The target is CutA1, a divalent ion tolerance protein from Kribbella, and the binder is an antibody Fv.

Target sequence: MARVKVEICVPDNHVAAILTALESAGAGQIGRYDRVTSFWQTGGTWRPMPGAEPFDGEIGTLMQGTEMRVESECEMSAVPQVLKAVRAAHPYEEPIIRFIPLYQPTDVEP

Starting design: VH: QVQLQQWGAGLLKPSETLSLTCGVYGESLSRYDWSWVRQPPGKRLEWIGEIVQTQFRLYHPSLKSRVTISLDMSKNQFSLNLTSVTAADTAVYFCARVRMGPDAKFDPWGQGTLVTVSS VL: DIQMTQSPSFVSASVGDRVTITCRASQGIYRLLAWYQQKPGKAPKLVIYAASNLQSGVPSRFSGSGSGTEFTLTISSLQPEDFATYYCQHLGAYTSFGQGTKLEIK

This is the structural model for those sequences.
Amino acid sequence: MARVKVEICVPDNHVAAILTALESAGAGQIGRYDRVTSFWQTGGTWRPMPGAEPFDGEIGTLMQGTEMRVESECEMSAVPQVLKAVRAAHPYEEPIIRFIPLYQPTDVEP
Amino acid sequence: QVQLQQWGAGLLKPSETLSLTCGVYGESLSRYDWSWVRQPPGKRLEWIGEIVQTQFRLYHPSLKSRVTISLDMSKNQFSLNLTSVTAADTAVYFCARVRMGPDAKFDPWGQGTLVTVSS
Amino acid sequence: DIQMTQSPSFVSASVGDRVTITCRASQGIYRLLAWYQQKPGKAPKLVIYAASNLQSGVPSRFSGSGSGTEFTLTISSLQPEDFATYYCQHLGAYTSFGQGTKLEIK
């Protein structure tokens, strides 16, 4: 089964909501372990443009701050469920949610 | 103001295909997610499935083998097909707009279409 | 799948009464809960979203509370137009609805 990494940028105080959403949609199941996630603090910038409804920041102002990067893994077939669940739990209007195909060792044969 | 209007045949024989269409007025289908929900007589609302970010379809597992939800972007409409109907599929069918994010909700809803499958 | 259980199934009440309806989720759903009002022959009408946010155009006598697994809808002073069936809804990967609470005139 093809696997993907999901990456989410989220404010500190919403990490728990994202972890719950990932579990409920079937992400983070690796072998005999479930709820497998990684997260860390990052710095970042963003500038809300006219027409945005920002969770944080002012239209036209370059903002700088910290956010959490949250990562997990799921089956390619679970992407719709994971996307929907994470969007529901995320505080942003336009959250950064990325799915990155994972290269498996068996894909490279001598 | 956004309005949803539904249409389609309301009386079916067993084994036929249920086909309903929802027209969306006042906004583009590309802005939101879109869902079909049904309600058998005297029973709870049952979610059938939805379109997620135009590209994806997510269906209730119990219906997945029989259901297809489709978009027609040129007409700003979306549709429900449910194959091999039985009397258990008799219900009022609703379309609804789905907003995800901090304000997650189903609003507005279509007017409903009663579909009766004869015994 | 997350199952939603409402209590009570019926409420018999008079105009002016305070009514509380409870919805329980089979596992934690954070704040991803909505309440709908449905009158016979009509589509559901959204009342509360995100557990506690009042939908635009809904009277302030309606309020929602709760998080996790236990949620309530409260009508502080019942009006004649409030007699209807009320449903809770979980908005996760797979959406599910409670079985409904019918609010009747005493």

The site is mostly helical, drawing on the stretches from Ala16 to Ala25 and from Pro80 to Ala89, along with loop residues such as Pro91. Binder residues carry the prefix H: for the heavy chain or L: for the light chain, and target residues have none. Numbering is sequential along each chain.

All structures and changes in binding here come from computation, not from experiment. Each mutant is compared with the baseline, the best design up to that point.

## H:M100R

In CDR-H3, H:Met100 lies against Lys84, Arg87 and Ala88. What happens when it becomes arginine?

Prediction: The swap is expected to reduce affinity greatly, and no reliable pose emerges. A likely reason is that it replaces a nonpolar side chain with a positive charge beside two positive target residues. The starting design remains the baseline.

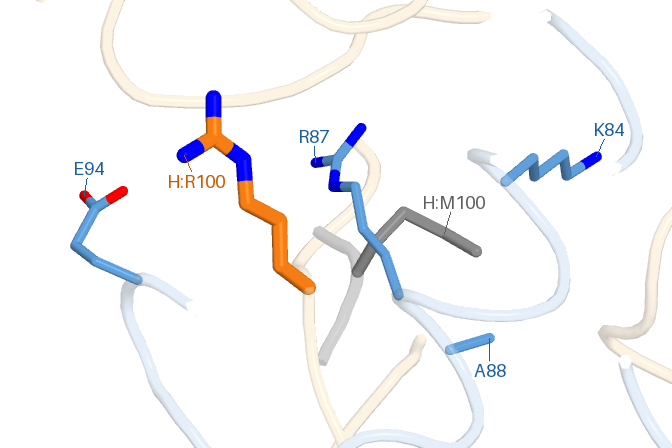
H:M100R is shown with the old side chain in gray, the new one in orange, and target residues Lys84, Arg87, Ala88 and Glu94 in blue. Throughout, dashed lines are the polar contacts of just the one model drawn; the description keeps to bonds found in a majority of the models.

## H:F56S

The ring of H:Phe56, in CDR-H2, covers Val79, Pro80 and Leu83. How does serine fare here?

Prediction: This mutant is far inferior by the score and cannot be placed with confidence. Small, polar serine probably leaves the hydrophobic patch uncovered, and phenylalanine stays.

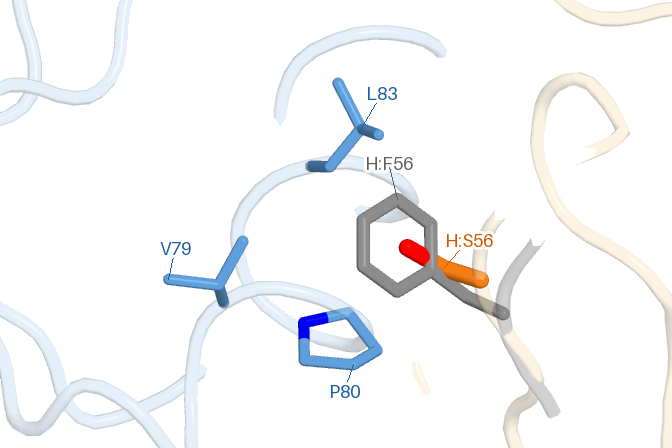
H:F56S is shown beside Val79, Pro80 and Leu83.

## L:A93Y

In CDR-L3, L:Ala93 touches Gln81, and its backbone hydrogen-bonds to Lys84. What does tyrosine do in its place?

Prediction: The predicted effect is strongly negative, so the swap is dropped. There is no dependable pose to inspect, but the rigid ring may not fit where the loop meets the helices.

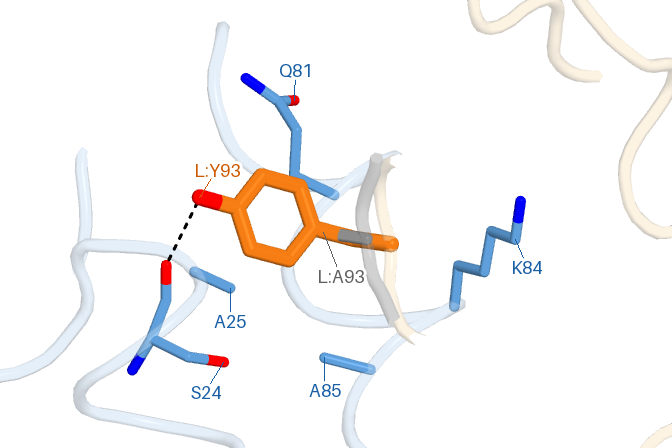
L:A93Y appears among Ser24, Ala25, Gln81, Lys84 and Ala85.

## L:A93F

Phenylalanine is tyrosine without the hydroxyl. What if it replaces the same alanine, next to Gln81 and Lys84?

Prediction: It too is predicted to bind far worse, with an uncertain pose. The shared result points to the ring as the likely problem, and alanine stays.

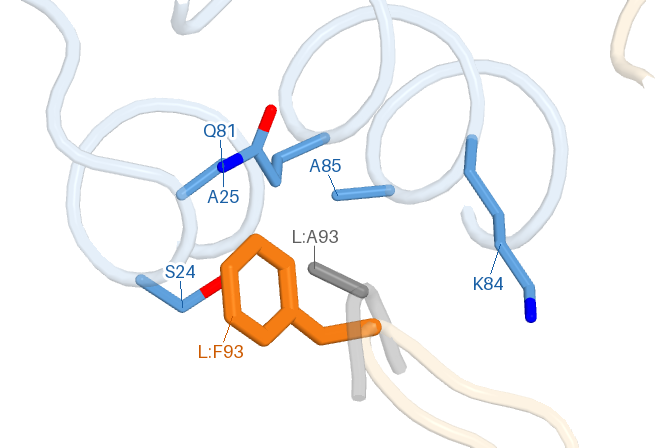
L:A93F appears among Ser24, Ala25, Gln81, Lys84 and Ala85.

## H:L58R

H:Leu58, in CDR-H2, rests against Gln81. How does the longer, charged arginine compare?

Prediction: Arginine is expected to reduce affinity sharply and is not kept. The complex is not modelled reliably, though extra length and a positive charge near Lys84 are plausible causes.

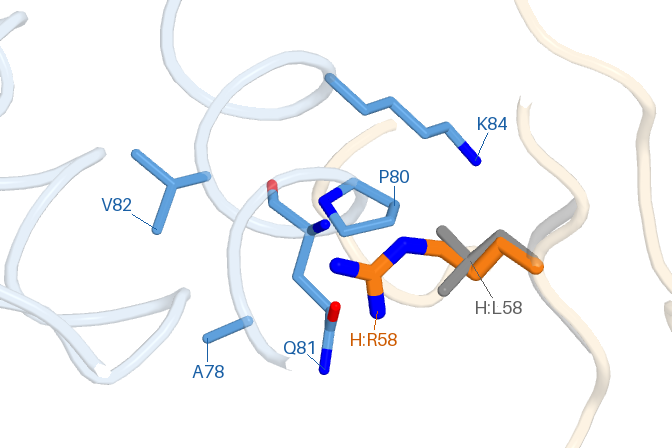
H:L58R is laid onto the baseline's pose, near Pro80, Gln81 and Lys84.

## L:G92I

L:Gly92, in CDR-L3, hydrogen-bonds to Lys84 through its backbone. What follows from giving it an isoleucine side chain?

Prediction: The mutant is inferior by the score, and its placement is unclear. A branched side chain may crowd the site or disfavor the backbone shape that reaches Lys84. Glycine is retained.

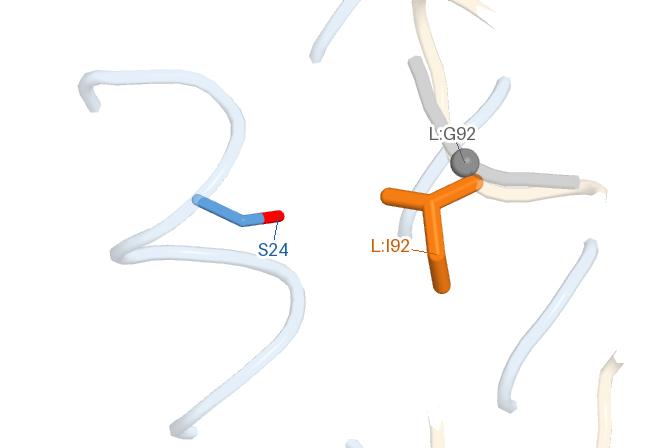
L:G92I is drawn with Ser24.

## H:G101T

In CDR-H3, H:Gly101 shares a backbone-to-backbone hydrogen bond with Arg87. How does this position respond to threonine?

Prediction: The predicted effect is neutral, and the baseline stands. Threonine contacts Arg87 and Pro95 and hydrogen-bonds to the backbone of Glu93, in place of the old bond. Elsewhere, L:Tyr30 gains a hydrogen bond to His14, while H:Pro102 loses touch with Pro91. The gains and losses seem to cancel.

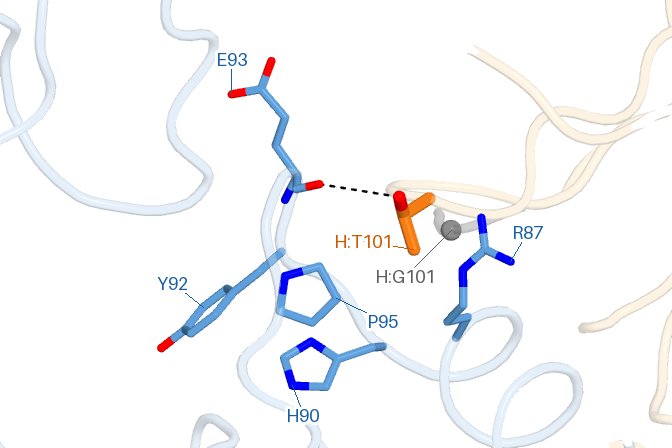
H:G101T is shown with Arg87, His90, Tyr92, Glu93 and Pro95.

## L:Y94F

L:Tyr94, in CDR-L3, makes a hydrogen bond to Gln81. What comes of removing its hydroxyl?

Prediction: The mutant is predicted to bind about as well and is not adopted. Phenylalanine lies against Gln81 without the bond, which suggests that the bond adds little net benefit. Polar groups must give up bonds to water before they can pair with each other.

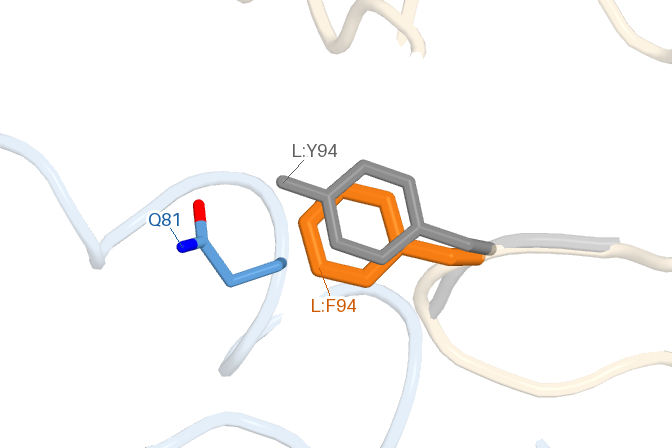
L:Y94F is drawn next to Gln81.

## H:P102F

H:Pro102, in CDR-H3, sits against Pro91 in a target loop. What is the effect of phenylalanine here?

Prediction: The swap is expected to reduce affinity, and it yields no trustworthy pose. Proline restricts the backbone, so losing it may loosen CDR-H3, or the larger ring may simply fit poorly. Proline stays.

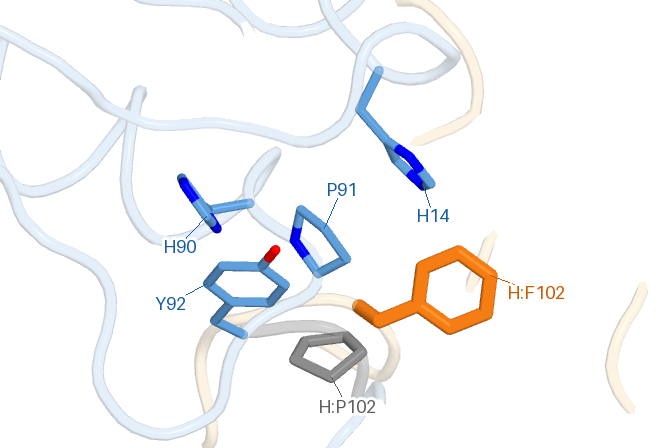
H:P102F is shown near His14, His90, Pro91 and Tyr92.

## L:Y30F

In CDR-L1, L:Tyr30 leans on Ala17. How does phenylalanine compare?

Prediction: The two are about level by the score, so tyrosine remains. Phenylalanine keeps the Ala17 contact, implying that the tyrosine hydroxyl contributes little.

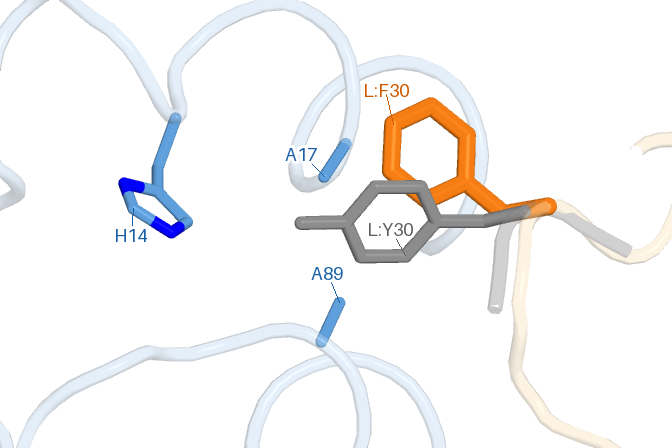
L:Y30F appears with His14, Ala17 and Ala89.

## H:D33R

H:Asp33, in CDR-H1, forms a salt bridge with Arg87. What happens when arginine takes its place?

Prediction: The mutant is predicted to bind much worse and is discarded. No convincing pose is found. Reversing the charge presumably turns attraction to Arg87 into repulsion, while also adding bulk.

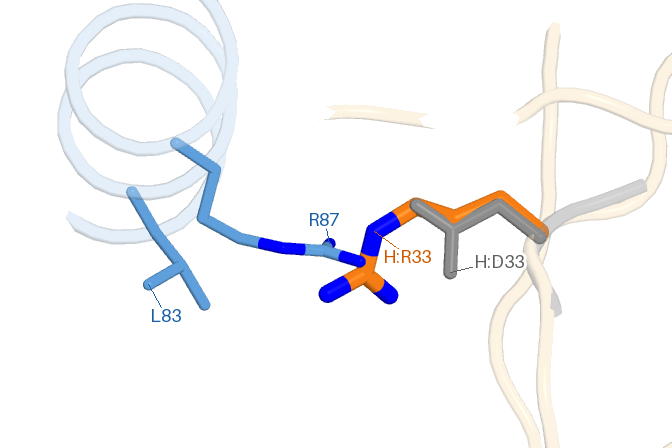
H:D33R is laid onto the baseline's pose, beside Leu83 and Arg87.

## L:L32F

L:Leu32, in CDR-L1, contacts Ala88. How does an aromatic side chain fare there?

Prediction: The predicted effect is large and negative, and the pose is uncertain. Alanine leaves the helix backbone close to the surface, so there may be little give for a broad, rigid ring. Leucine is kept.

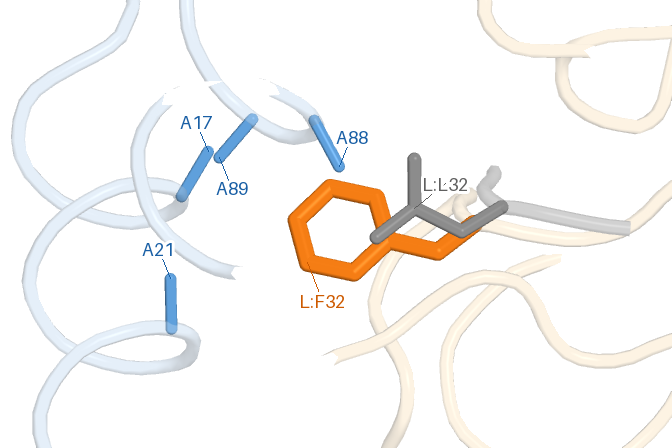
L:L32F is shown with Ala17, Ala21, Ala88 and Ala89.

## L:A93T

L:Ala93 still touches Gln81 and offers its backbone to Lys84. What does the small, polar threonine do here?

Prediction: Threonine is inferior by the score and is set aside. Both local contacts survive, but L:Tyr30 loses Ala17. Branching right next to the backbone may shift the light chain a little on the target.

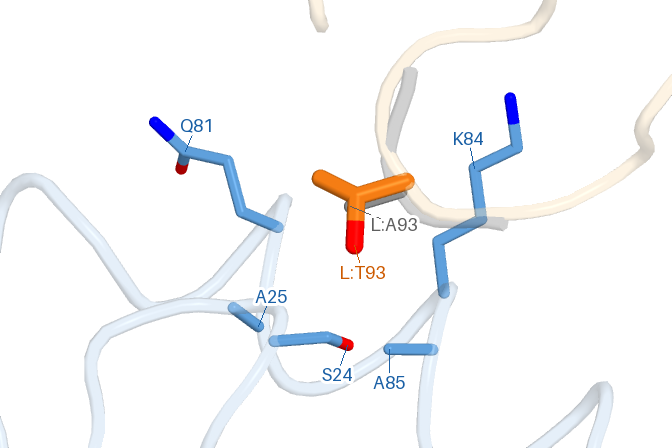
L:A93T appears among Ser24, Ala25, Gln81, Lys84 and Ala85.

## H:L58V

H:Leu58 has Gln81 as its contact. What happens when it is shortened to valine?

Prediction: The swap is expected to enhance affinity, and this mutant becomes the baseline. Valine nestles against Pro80, Gln81 and Lys84. In addition, H:Val52 reaches Lys84, H:Arg99 forms a salt bridge with Glu93, and L:Leu32 picks up Ala89, although H:Phe56 loses Val79. The smaller side chain may let the whole Fv settle closer to the helix.

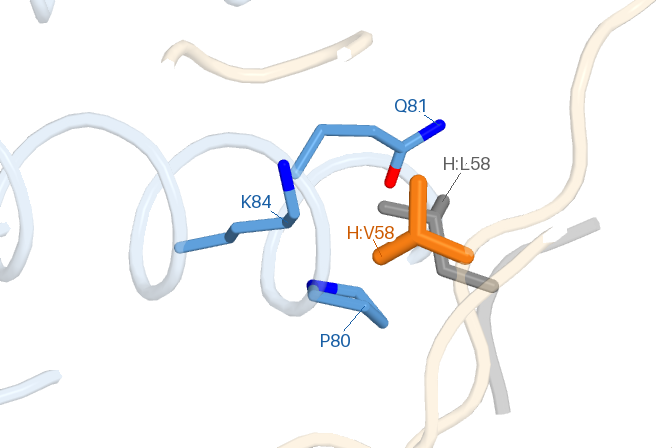
H:L58V is shown beside Pro80, Gln81 and Lys84.

## L:Y30H

In the baseline carrying H:L58V, L:Tyr30 rests on Ala17. What does histidine do at this position?

Prediction: The mutant is superior by the score, making H:L58V/L:Y30H the baseline. Histidine touches Ala16, Ala17 and Thr20 and hydrogen-bonds to Thr20, while the framework residue H:Trp47 gains contact with Lys84. Since phenylalanine makes no clear difference on the earlier baseline, the benefit plausibly comes from a smaller ring with a well-placed polar atom.

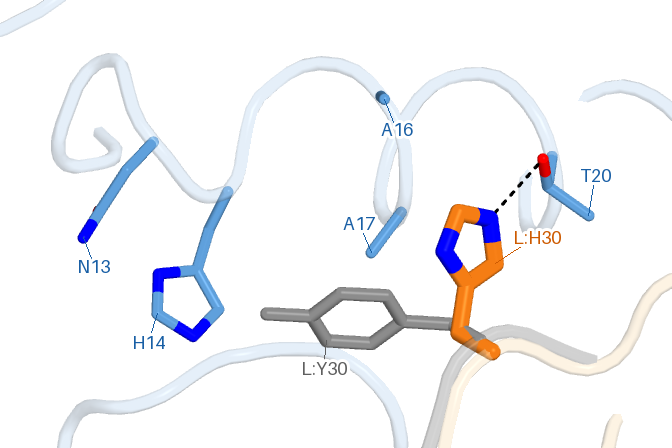
L:Y30H is drawn with Asn13, His14, Ala16, Ala17 and Thr20.

## L:T95D

L:Thr95, in CDR-L3, hydrogen-bonds to Lys84. How does aspartate compare?

Prediction: It is predicted to bind better, and the swap joins the baseline. The hydrogen bond becomes a salt bridge, giving Lys84 a second acidic partner alongside H:Glu50. The backbone of L:Ala93 loses its bond to that lysine, but the new charge pair apparently outweighs the loss.

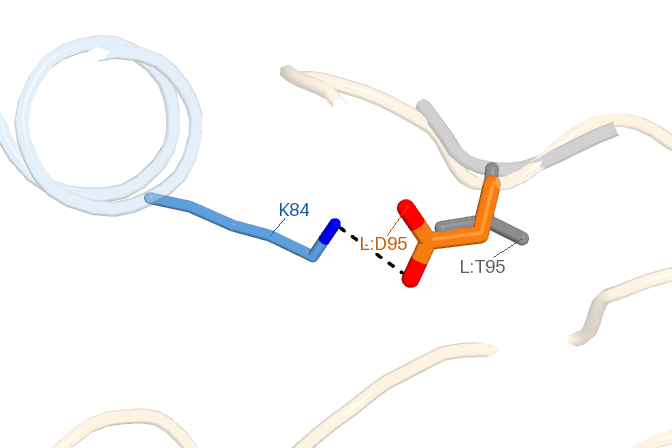
L:T95D is shown next to Lys84.

## H:R57T

H:Arg57, in CDR-H2, only grazes Pro80. What comes of changing it to threonine?

Prediction: Affinity is expected to stay about the same, and arginine remains. Threonine is just as marginal a neighbor of Pro80, so this side chain probably has little role at the interface.

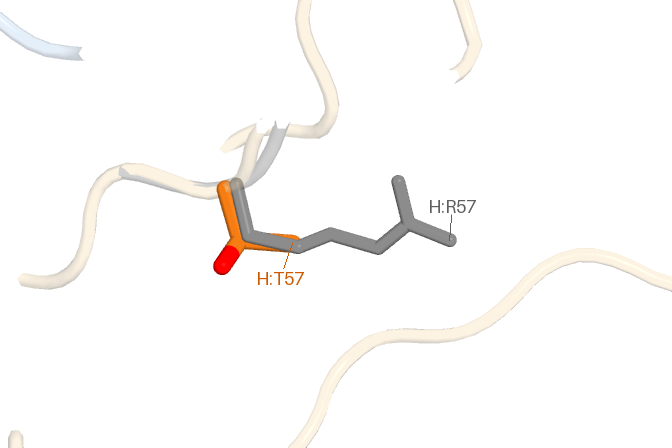
H:R57T is shown with no target residue close enough to be drawn.

## L:A93L

In the current baseline, L:Ala93 lies against Ala25. How does leucine fare?

Prediction: The predicted effect is neutral, and alanine stays. Leucine keeps Ala25, adds Gln81 and restores the backbone bond to Lys84, yet these extra contacts bring no clear gain. Size alone seems not to govern this position: leucine may adapt where rigid rings and threonine's early branch cannot, though the changed baseline could also matter.

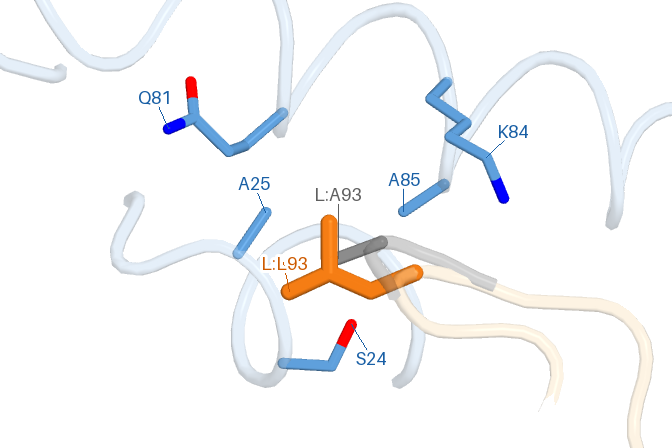
L:A93L appears among Ser24, Ala25, Gln81, Lys84 and Ala85.

## What the predictions favor

The best design is H:L58V/L:Y30H/L:T95D. It is predicted to bind far better than the starting design, and its interface is modelled with confidence.

Final design: VH: QVQLQQWGAGLLKPSETLSLTCGVYGESLSRYDWSWVRQPPGKRLEWIGEIVQTQFRVYHPSLKSRVTISLDMSKNQFSLNLTSVTAADTAVYFCARVRMGPDAKFDPWGQGTLVTVSS VL: DIQMTQSPSFVSASVGDRVTITCRASQGIHRLLAWYQQKPGKAPKLVIYAASNLQSGVPSRFSGSGSGTEFTLTISSLQPEDFATYYCQHLGAYDSFGQGTKLEIK

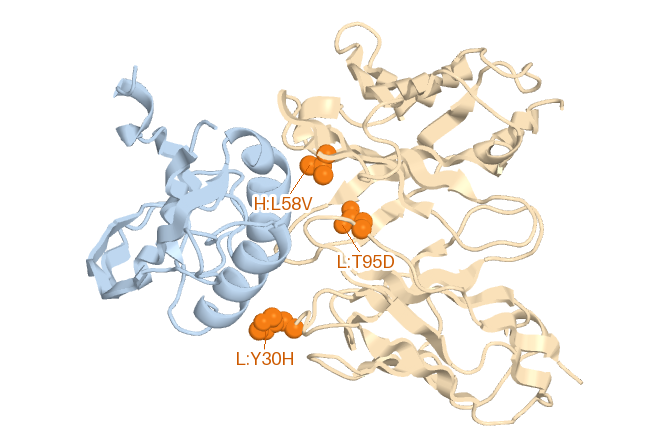
The whole final complex is shown with the target in pale blue, the binder in pale orange, and the side chains of H:L58V/L:Y30H/L:T95D as orange spheres.

The predictions favor acidic partners for the target's Lys84 and Arg87. Lys84 pairs with H:Glu50 and L:Asp95 and bonds to the backbone of L:Gly92, while H:Trp47, H:Val52, H:Val58 and H:Met100 pack around it. Arg87 pairs with H:Asp33 and shares a backbone bond with H:Gly101. The binder's H:Arg99 also forms a salt bridge, but its partner is less certain, being Glu53 in the final model and Glu93 in an earlier one.

Around these charges, the favored side chains are nonpolar and closely fitted: phenylalanine at H:56 over Pro80 and Leu83, compact valine at H:58, methionine at H:100, and leucine at L:32 against Ala88 and Ala89. At L:30, the preference is for histidine, a small polar ring that can hydrogen-bond to Thr20. Glycine at L:92 and proline at H:102 are worth keeping, possibly for the loop shapes they allow.

The predictions argue against arginine at H:33, H:58 or H:100, serine at H:56, aromatic rings at L:32, L:93 or H:102, and the early-branching isoleucine at L:92 or threonine at L:93. There is some latitude at H:57, H:101 and L:94. On this site, additional contacts do not always raise predicted affinity, and the favored swaps improve fit or polar pairing without adding much bulk.